A surface that mixes hydrocarbon with polar groups poses a double problem: a binder must cover the nonpolar side chains while finding partners for the charges and amides it buries alongside them. The site considered here, on a DUF2283 domain-containing protein from a Dehalococcoidia bacterium, is such a surface, and the binder is a nanobody.

Target sequence: MQDQRAEYDEARDRLYVQLLDESVDNTVALDDRRSVDYTADGRIVGVQFAKPFAGGINLSGIPLARVVGALILQSGHKFRMVE

Starting nanobody: QVQLVESGGGLVQAGGSLRLSCAASGNIRSLSILGWYRQTPGSQRELVATIGGNIFSSAGNTNYVDSVKGRFTISGDNAKNTVYLQMSSLKPEDTAVYYCNLINLNSRLNTADEYWGQGTQVTVSS

In silico complex, binder last:
């Protein structure tokens, strides 16, 4: 399995963008649609988006937003980008 | 600090081939993402292809936009710190300035730096 990727679960309308292949120690919710997973030593493992097809993807305030956006583009999945 | 230099552009007839090079210098981290983009006058830069993970090896993760799948191939060469875009079956609509983009991720600090090359012109005549 590749270290960096964006995986879309069409059945649940959920997108996970993984930056590291490491164990998740804790998760921080940014809001009801976006959360960030961290290792024990504070490195970002990945970002989860709820309902990206229905509600679009908001990258504002996401740590490493440029990396996250690039991985979404690399995946070939097309989502509406919102404010 | 990273510098990117594109080369390999030029004039070619439709159906022809070109290989673009993106030579990188400086400290490139193992979790980098390199993308080729292209731009015509009056338009935004559009993604063409990406390679991620280990961008200078054959094991890098590649993806392509639909309009170039089967015609373009992105690959890396670790010995030369260079990523290539092999373009085949070129069409007039491939005419553009091609740019190399690198996102250099520092996972220890949760930071990333972005770099662009100067661009190389590809002109495909019919």
């Amino acid at each position: 399995m590749q270290d960096q990727r964006a995986e879309y679960d069409e059945a649940r309308d959920r997108l996970y963008v993984q930056l590291l292949d490491e164990s998740v120690d804790n998760t921080v919710a940014l809001d009801d649609r976006r959360s960030v997973d961290y290792t024990a030593d504070g490195r970002i493992v990945g970002v989860q988006f709820a309902k990206p097809f229905a509600g679009g993807i908001n990258l504002s305030g996401i740590p490493l937003a440029r990396v996250v956006g690039a991985l979404i583009l690399q995946s070939g999945h097309k989502f509406r980008m919102v404010e | 600090q990273v510098q990117l230099v594109e080369s390999g552009g030029g004039l070619v007839q439709a159906g022809g081939s070109l290989r673009l090079s993106c030579a990188a210098s400086g400290n490139i981290r193992s979790l980098s993402i390199l993308g080729w983009y292209r731009q015509t006058p009056g338009s935004q830069r559009e993604l063409v292809a990406t390679i991620g993970g280990n961008i200078f090896s054959s094991a890098g993760n590649t993806n392509y936009v639909d309009s170039v799948k089967g015609r373009f191939t992105i690959s890396g060469d670790n010995a030369k710190n260079t990523v290539y875009l092999q373009m085949s079956s070129l069409k007039p609509e491939d005419t553009a300035v091609y740019y190399c983009n690198l996102i250099n991720l520092n996972s220890r600090l949760n930071t990333a730096d972005e770099y662009w090359g100067q661009g190389t012109q590809v002109t495909v005549s019919s």

Residues are numbered sequentially along each chain, not by an antibody convention. A target helix presents nonpolar V67, A70, L71 and L73 between charged R66 and polar Q74. Nearby loops supply the amides of Q2 and Q4, the leucines L19, L20 and L64, and the backbone from G42 to I44.

All structures and binding outcomes below are computed; none was measured. Each step makes one or more replacements in the template, the best design up to that point, and is ranked against it.

## Step 1: L31V+I51Y+G52D

In the nanobody's CDR1, L31 rests against target Q4, while I51 and G52 in CDR2 only graze target Q74. With all three replaced, the design ranks far worse, and the template stands. No reliable binding arrangement emerges. The added bulk or charge in CDR2 may be hard to accommodate, but no single replacement can be blamed.

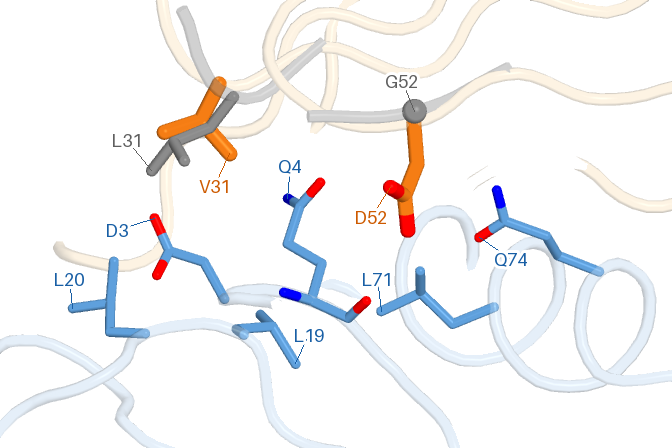
L31V and G52D laid onto the template's pose near target Q4, L71 and Q74, with old side chains gray, new ones orange and target residues blue. Only one of the repeated predictions is pictured each time, with dashes for its possible hydrogen bonds; the text counts only contacts that most of the models share.

## Step 2: N110A

N110 in CDR3 hydrogen-bonds to the backbone of target G42 and I44 and lies against I44. Alanine here ranks far worse and is dropped. The model can no longer place the nanobody with confidence. A methyl group cannot hydrogen-bond, so the asparagine amide probably anchors CDR3 to this target loop.

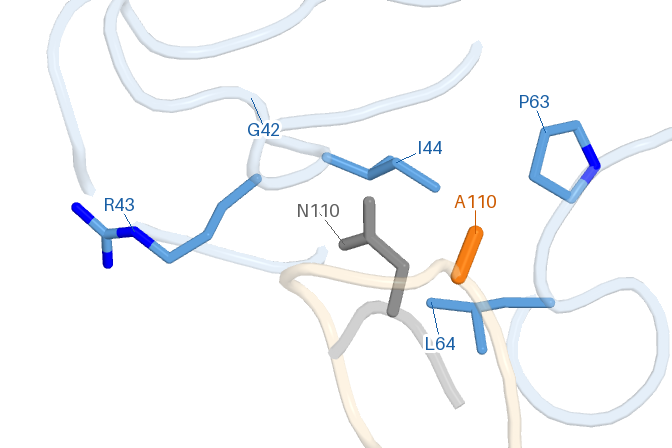
N110A laid onto the template's pose beside target G42, R43 and I44.

## Step 3: T50I

T50 in CDR2 touches target Q74. The isoleucine variant ranks better and becomes the template. I50 reaches A70 and L73 as well as Q74. Nanobody I33 gains contact with A70, and framework N63 moves its hydrogen bond from the backbone of Q74 to that of L73. Isoleucine keeps threonine's branched shape but trades the hydroxyl for more hydrocarbon, which likely suits this nonpolar patch of helix.

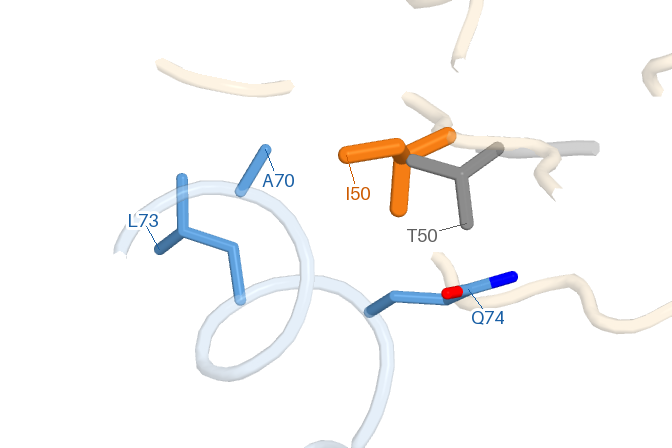
T50I beside target A70, L73 and Q74.

## Step 4: E114D

E114 in CDR3 lies against target R66 and forms a salt bridge with it. Shortened to aspartate, it gives a design that ranks worse, so glutamate stays. D114 keeps both the contact and the salt bridge, although nanobody N63 loses its bond to the L73 backbone. The shorter reach may strain the fit, but the local contacts do not explain the decline.

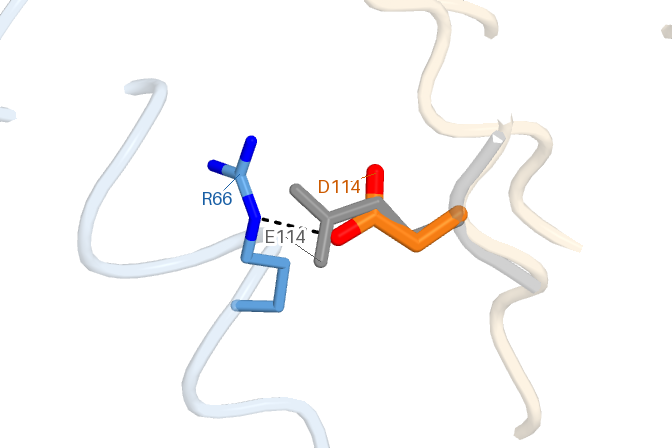
E114D with target R66.

## Step 5: I51N+G52N+E114D

Nanobody I51 and G52 sit at the margin of target Q74, and E114 pairs with R66. This combination ranks better, and all three replacements enter the template.

N52 contacts target Q2 and Q74 and hydrogen-bonds to Q74 and the backbone of Q4. N51 remains marginal, and D114 keeps the salt bridge. Elsewhere, nanobody L105 gains target L19, L47 leaves L73, and L31 loses a backbone bond to Q4. Since E114D alone was unfavorable, the gain probably comes from the CDR2 pair. The contacts point toward N52, whose amide can both donate and accept hydrogen bonds, though it is not tested alone.

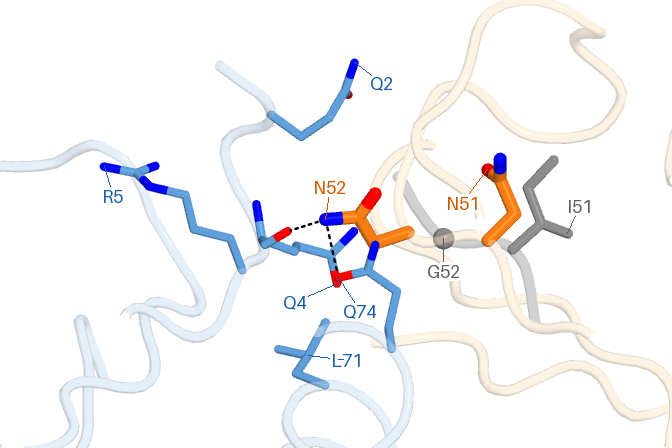
G52N and I51N near target Q2, Q4 and Q74.

## Step 6: I103L+S107T+R108K

In CDR3, I103 leans on target R66, S107 meets L20, and R108 brushes R43. The three conservative replacements together rank worse and are discarded. L103 adds contact with V67, while T107 and K108 behave like their predecessors. Nanobody L105 exchanges L19 for V67, and L47 regains L73. A subtle reseating of CDR3 may be responsible, but the contacts identify no clear cause.

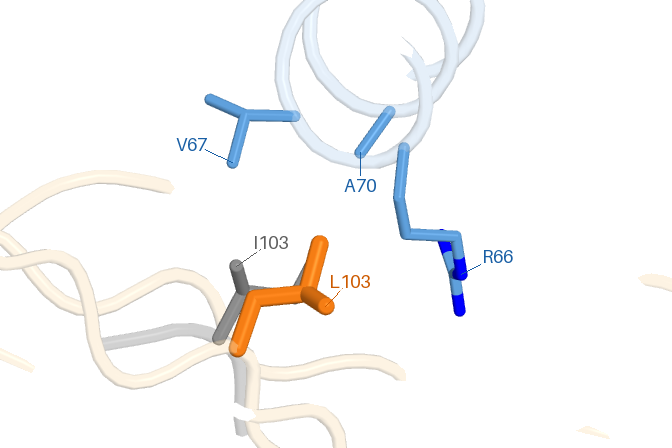
I103L beside target R66, V67 and A70.

## Step 7: I50Q

Nanobody I50 covers target A70, L73 and Q74. With glutamine in its place the design ranks far worse, and isoleucine is retained. Q50 hydrogen-bonds to Q74 and the A70 backbone, but the nonpolar contacts disappear, as does the bond from nanobody N63 to L73. Burying an amide means stripping away its water, and the new bonds apparently repay neither that cost nor the lost packing.

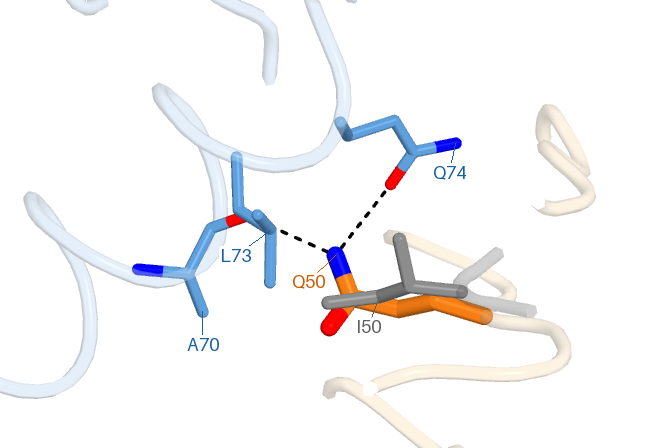
I50Q with target A70, L73 and Q74.

## Step 8: N104F

N104 in CDR3 has no lasting contact with the target. Phenylalanine ranks about the same, leaving the template unchanged. The ring finds no steady partner either, which probably explains the tolerance. Small shifts occur elsewhere: nanobody L105 trades L19 for Q4, L31 leaves Q4, and L47 touches L73.

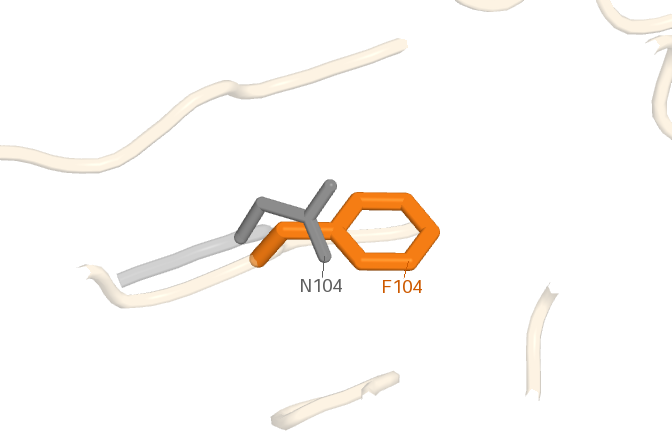
N104F, with no target residue close enough to be drawn.

## Step 9: L31S+N52R+S107R

Nanobody L31 touches target Q4, N52 engages Q2, Q4 and Q74, and S107 meets L20. The result ranks far worse and is set aside. Its position on the target is too uncertain for contacts to be read. Long, charged arginines could plausibly crowd sites that held compact neutral residues, but their effects cannot be separated from that of L31S.

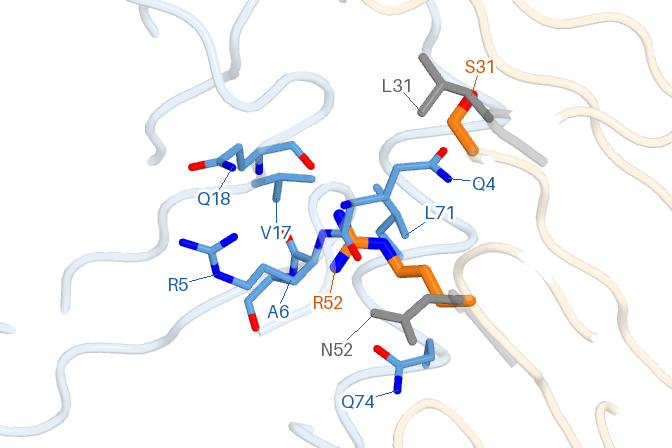
N52R and L31S laid onto the template's pose near target Q4, R5, L71 and Q74.

## Step 10: L31Y+I33M+I50F

Nanobody L31 lies against target Q4. Along the helix, I33 touches V67, A70 and L71, and I50 touches A70, L73 and Q74. This variant ranks worse, so the template holds.

Y31 makes no steady contact, M33 loses V67, and F50 keeps only Q74. Nanobody N52 and N61 also lose hydrogen bonds, to Q4 and Q74 respectively, despite new contacts from L47 and L105. Shape seems to matter as well as hydrophobicity, since these side chains cover less of the target than those they replace.

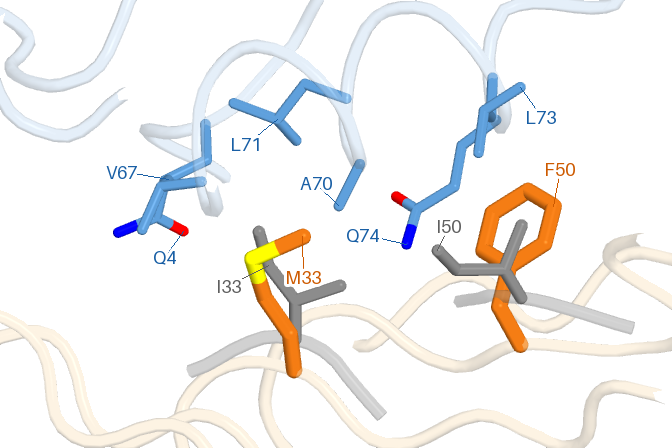
I33M and I50F along target V67, A70, L71, L73 and Q74.

## Step 11: N54V

N54 in CDR2 only skims target Q2. Valine leaves the ranking essentially level and is not adopted. V54 is just as peripheral, while nanobody L47 gains L73 and L31 loses Q4. In this template, the position seems too loosely engaged for its polarity to matter much.

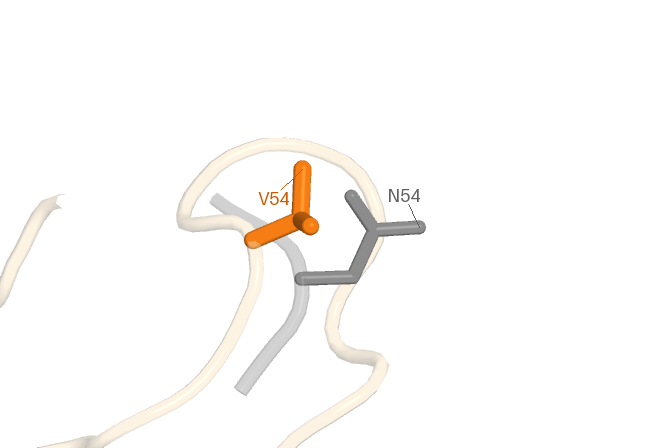
N54V, with no target residue near enough to appear.

## Step 12: S32D

S32 in CDR1 hydrogen-bonds through its backbone to target Q4. The aspartate variant ranks roughly level with the template, which is kept. D32 has no steady target contact, nanobody N52 loses its bond to Q74, and L105 leaves L19. These losses carry no evident penalty, suggesting that those particular contacts contribute little individually.

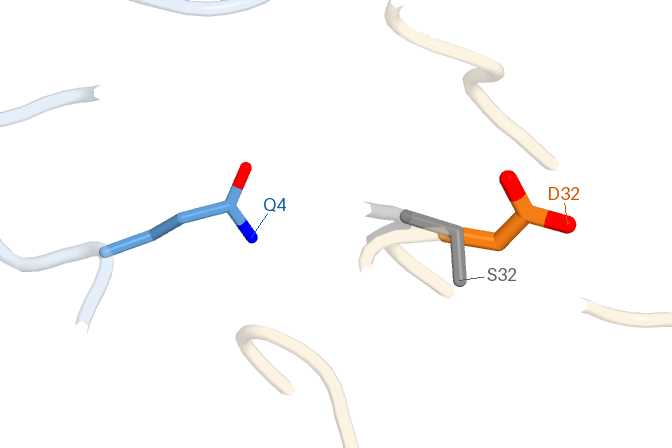
S32D near target Q4.

## Step 13: I50T+N52G+D114E

Nanobody I50 covers the helix, N52 links target Q2, Q4 and Q74, and D114 pairs with R66. Restoring the starting residues at these positions ranks far worse, and the template is unchanged.

T50 touches and hydrogen-bonds to Q74 but misses A70 and L73. G52 has almost no contact, while E114 keeps the salt bridge. Only I51N now distinguishes this design from the start, so it evidently cannot sustain the earlier gains alone. The lost contacts at 50 and 52 are the likeliest explanation.

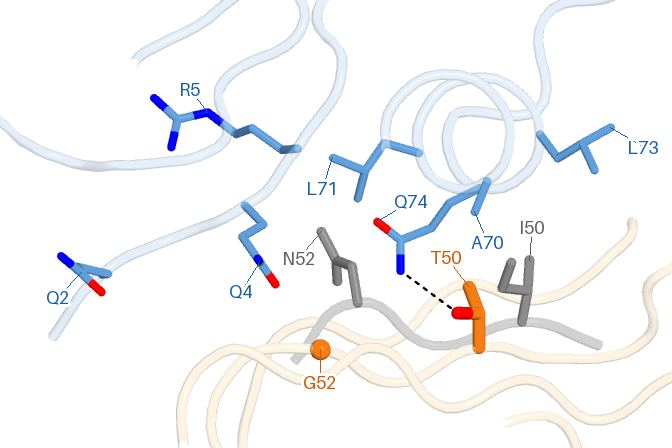
N52G and I50T near target Q2, Q4, A70, L73 and Q74.

## Step 14: I50F+S107T+N110I

Nanobody I50 sits on target A70, L73 and Q74, and S107 on L20. N110 bonds to the backbone of G42 and I44 and touches R43 and I44. The variant ranks far worse and is not kept. No dependable complex is predicted. Isoleucine, like alanine in step 2, lacks the amide at 110, which could be cause enough, although both other replacements have also appeared in poorer designs.

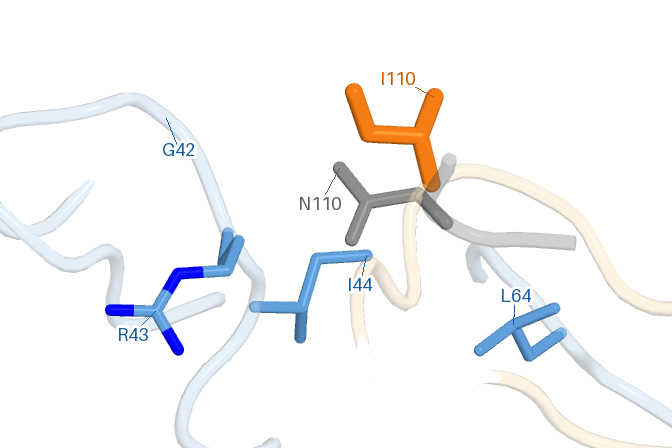
N110I beside target G42, R43, I44 and L64.

## Step 15: L31Y+L105V+T111P

Nanobody L31 contacts target Q4. In CDR3, L105 lies against L19 and L64, and T111 just reaches L64. Together the replacements rank far worse, and the template remains. The model settles on no trustworthy placement. Valine may be too short to span the target leucines, proline may distort CDR3, and tyrosine may fit poorly, but this step cannot distinguish among them.

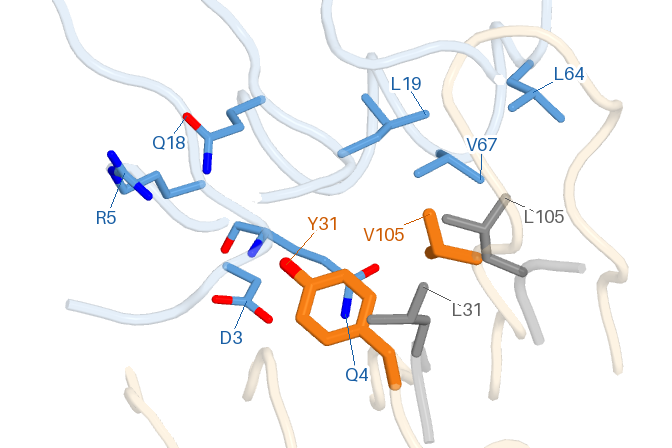
L105V and L31Y laid onto the template's pose near target Q4, L19, L64 and V67.

## Step 16: L31T

Nanobody L31 rests its side chain against target Q4. Threonine ranks better here, giving a new template. T31 hydrogen-bonds to Q4 through its backbone. Nanobody N54 and the backbone of N52 gain bonds to Q2, and L47 returns to L73, while I33 loses A70.

The smaller residue may let CDR1 and CDR2 settle against the target's N-terminal segment. Valine and serine are small too, but they appeared only alongside other replacements, so their failures do not test this idea.

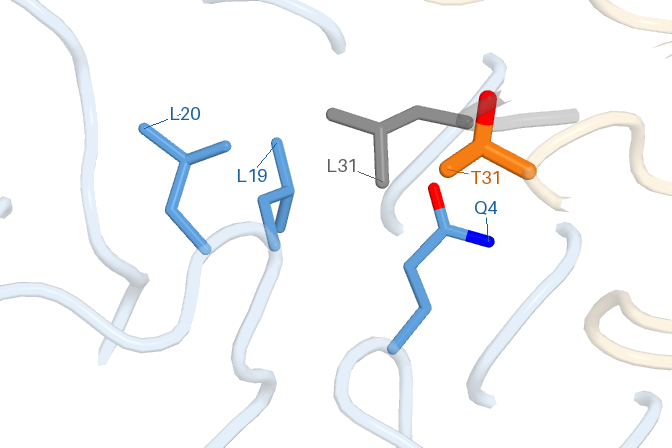
L31T near target Q4, L19 and L20.

## Step 17: I103Y

I103 in CDR3 lies against target R66. The tyrosine design ranks far worse, and isoleucine stays. Y103 touches L64, R66 and V67 and hydrogen-bonds to the A65 backbone, but the whole nanobody shifts. Its framework residues Q44 and R45 meet target V82 and E83, while T31 loses Q4, I33 trades L71 for V67, and L47 leaves L73. The ring probably does not fit the original arrangement, so its local gains come at the expense of the wider interface.

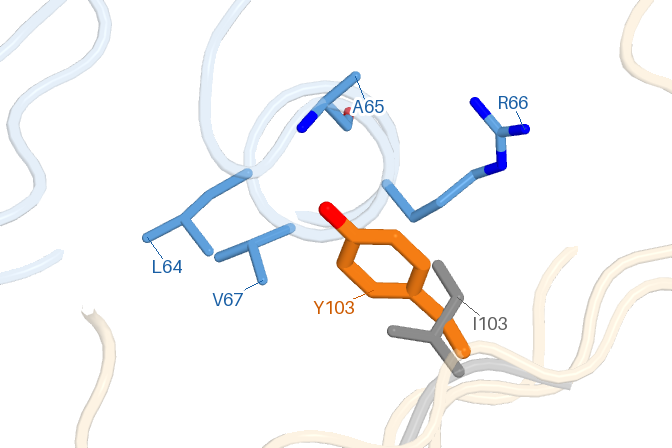
I103Y near target L64, A65, R66 and V67, with the old binder laid onto the new pose.

## What the target favors

The best design overall comes from step 16 and carries L31T+T50I+I51N+G52N+E114D. It ranks far better than the start, and its interface is predicted with confidence.

Final nanobody: QVQLVESGGGLVQAGGSLRLSCAASGNIRSTSILGWYRQTPGSQRELVAINNGNIFSSAGNTNYVDSVKGRFTISGDNAKNTVYLQMSSLKPEDTAVYYCNLINLNSRLNTADDYWGQGTQVTVSS

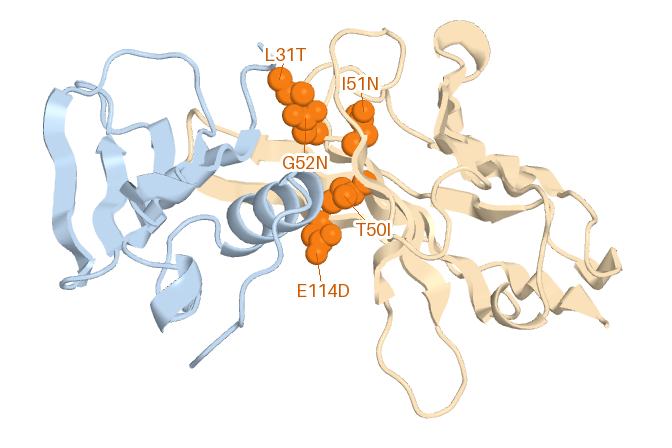
The final complex, with the target pale blue, the nanobody pale orange and side chains that differ from the start as orange spheres.

On the target helix, the predictions favor branched aliphatic side chains: nanobody I50 over A70, L73 and Q74, flanked by I33 on L71 and L47 on L73. At the polar edges they favor compact neutral residues, with T31 and N52 engaging the Q2 and Q4 segment and N110 bonding to the backbone of G42 and I44. Framework N61 and N63 add hydrogen bonds at the helix end, and D66 pairs with target K78.

Target R66 is met by nanobody N101, I103 and an acid at 114, where aspartate is retained without being shown superior. L105 and S107 cover the target's loop leucines, while positions 32, 54 and 104 each tolerate the one replacement tried.

The predictions disfavor polar residues at 50, loss of the amide at 110 and tyrosine at 103. Less certainly, because they were tested only in combination, they also disfavor aromatic rings at 31 and 50 and charges at 52.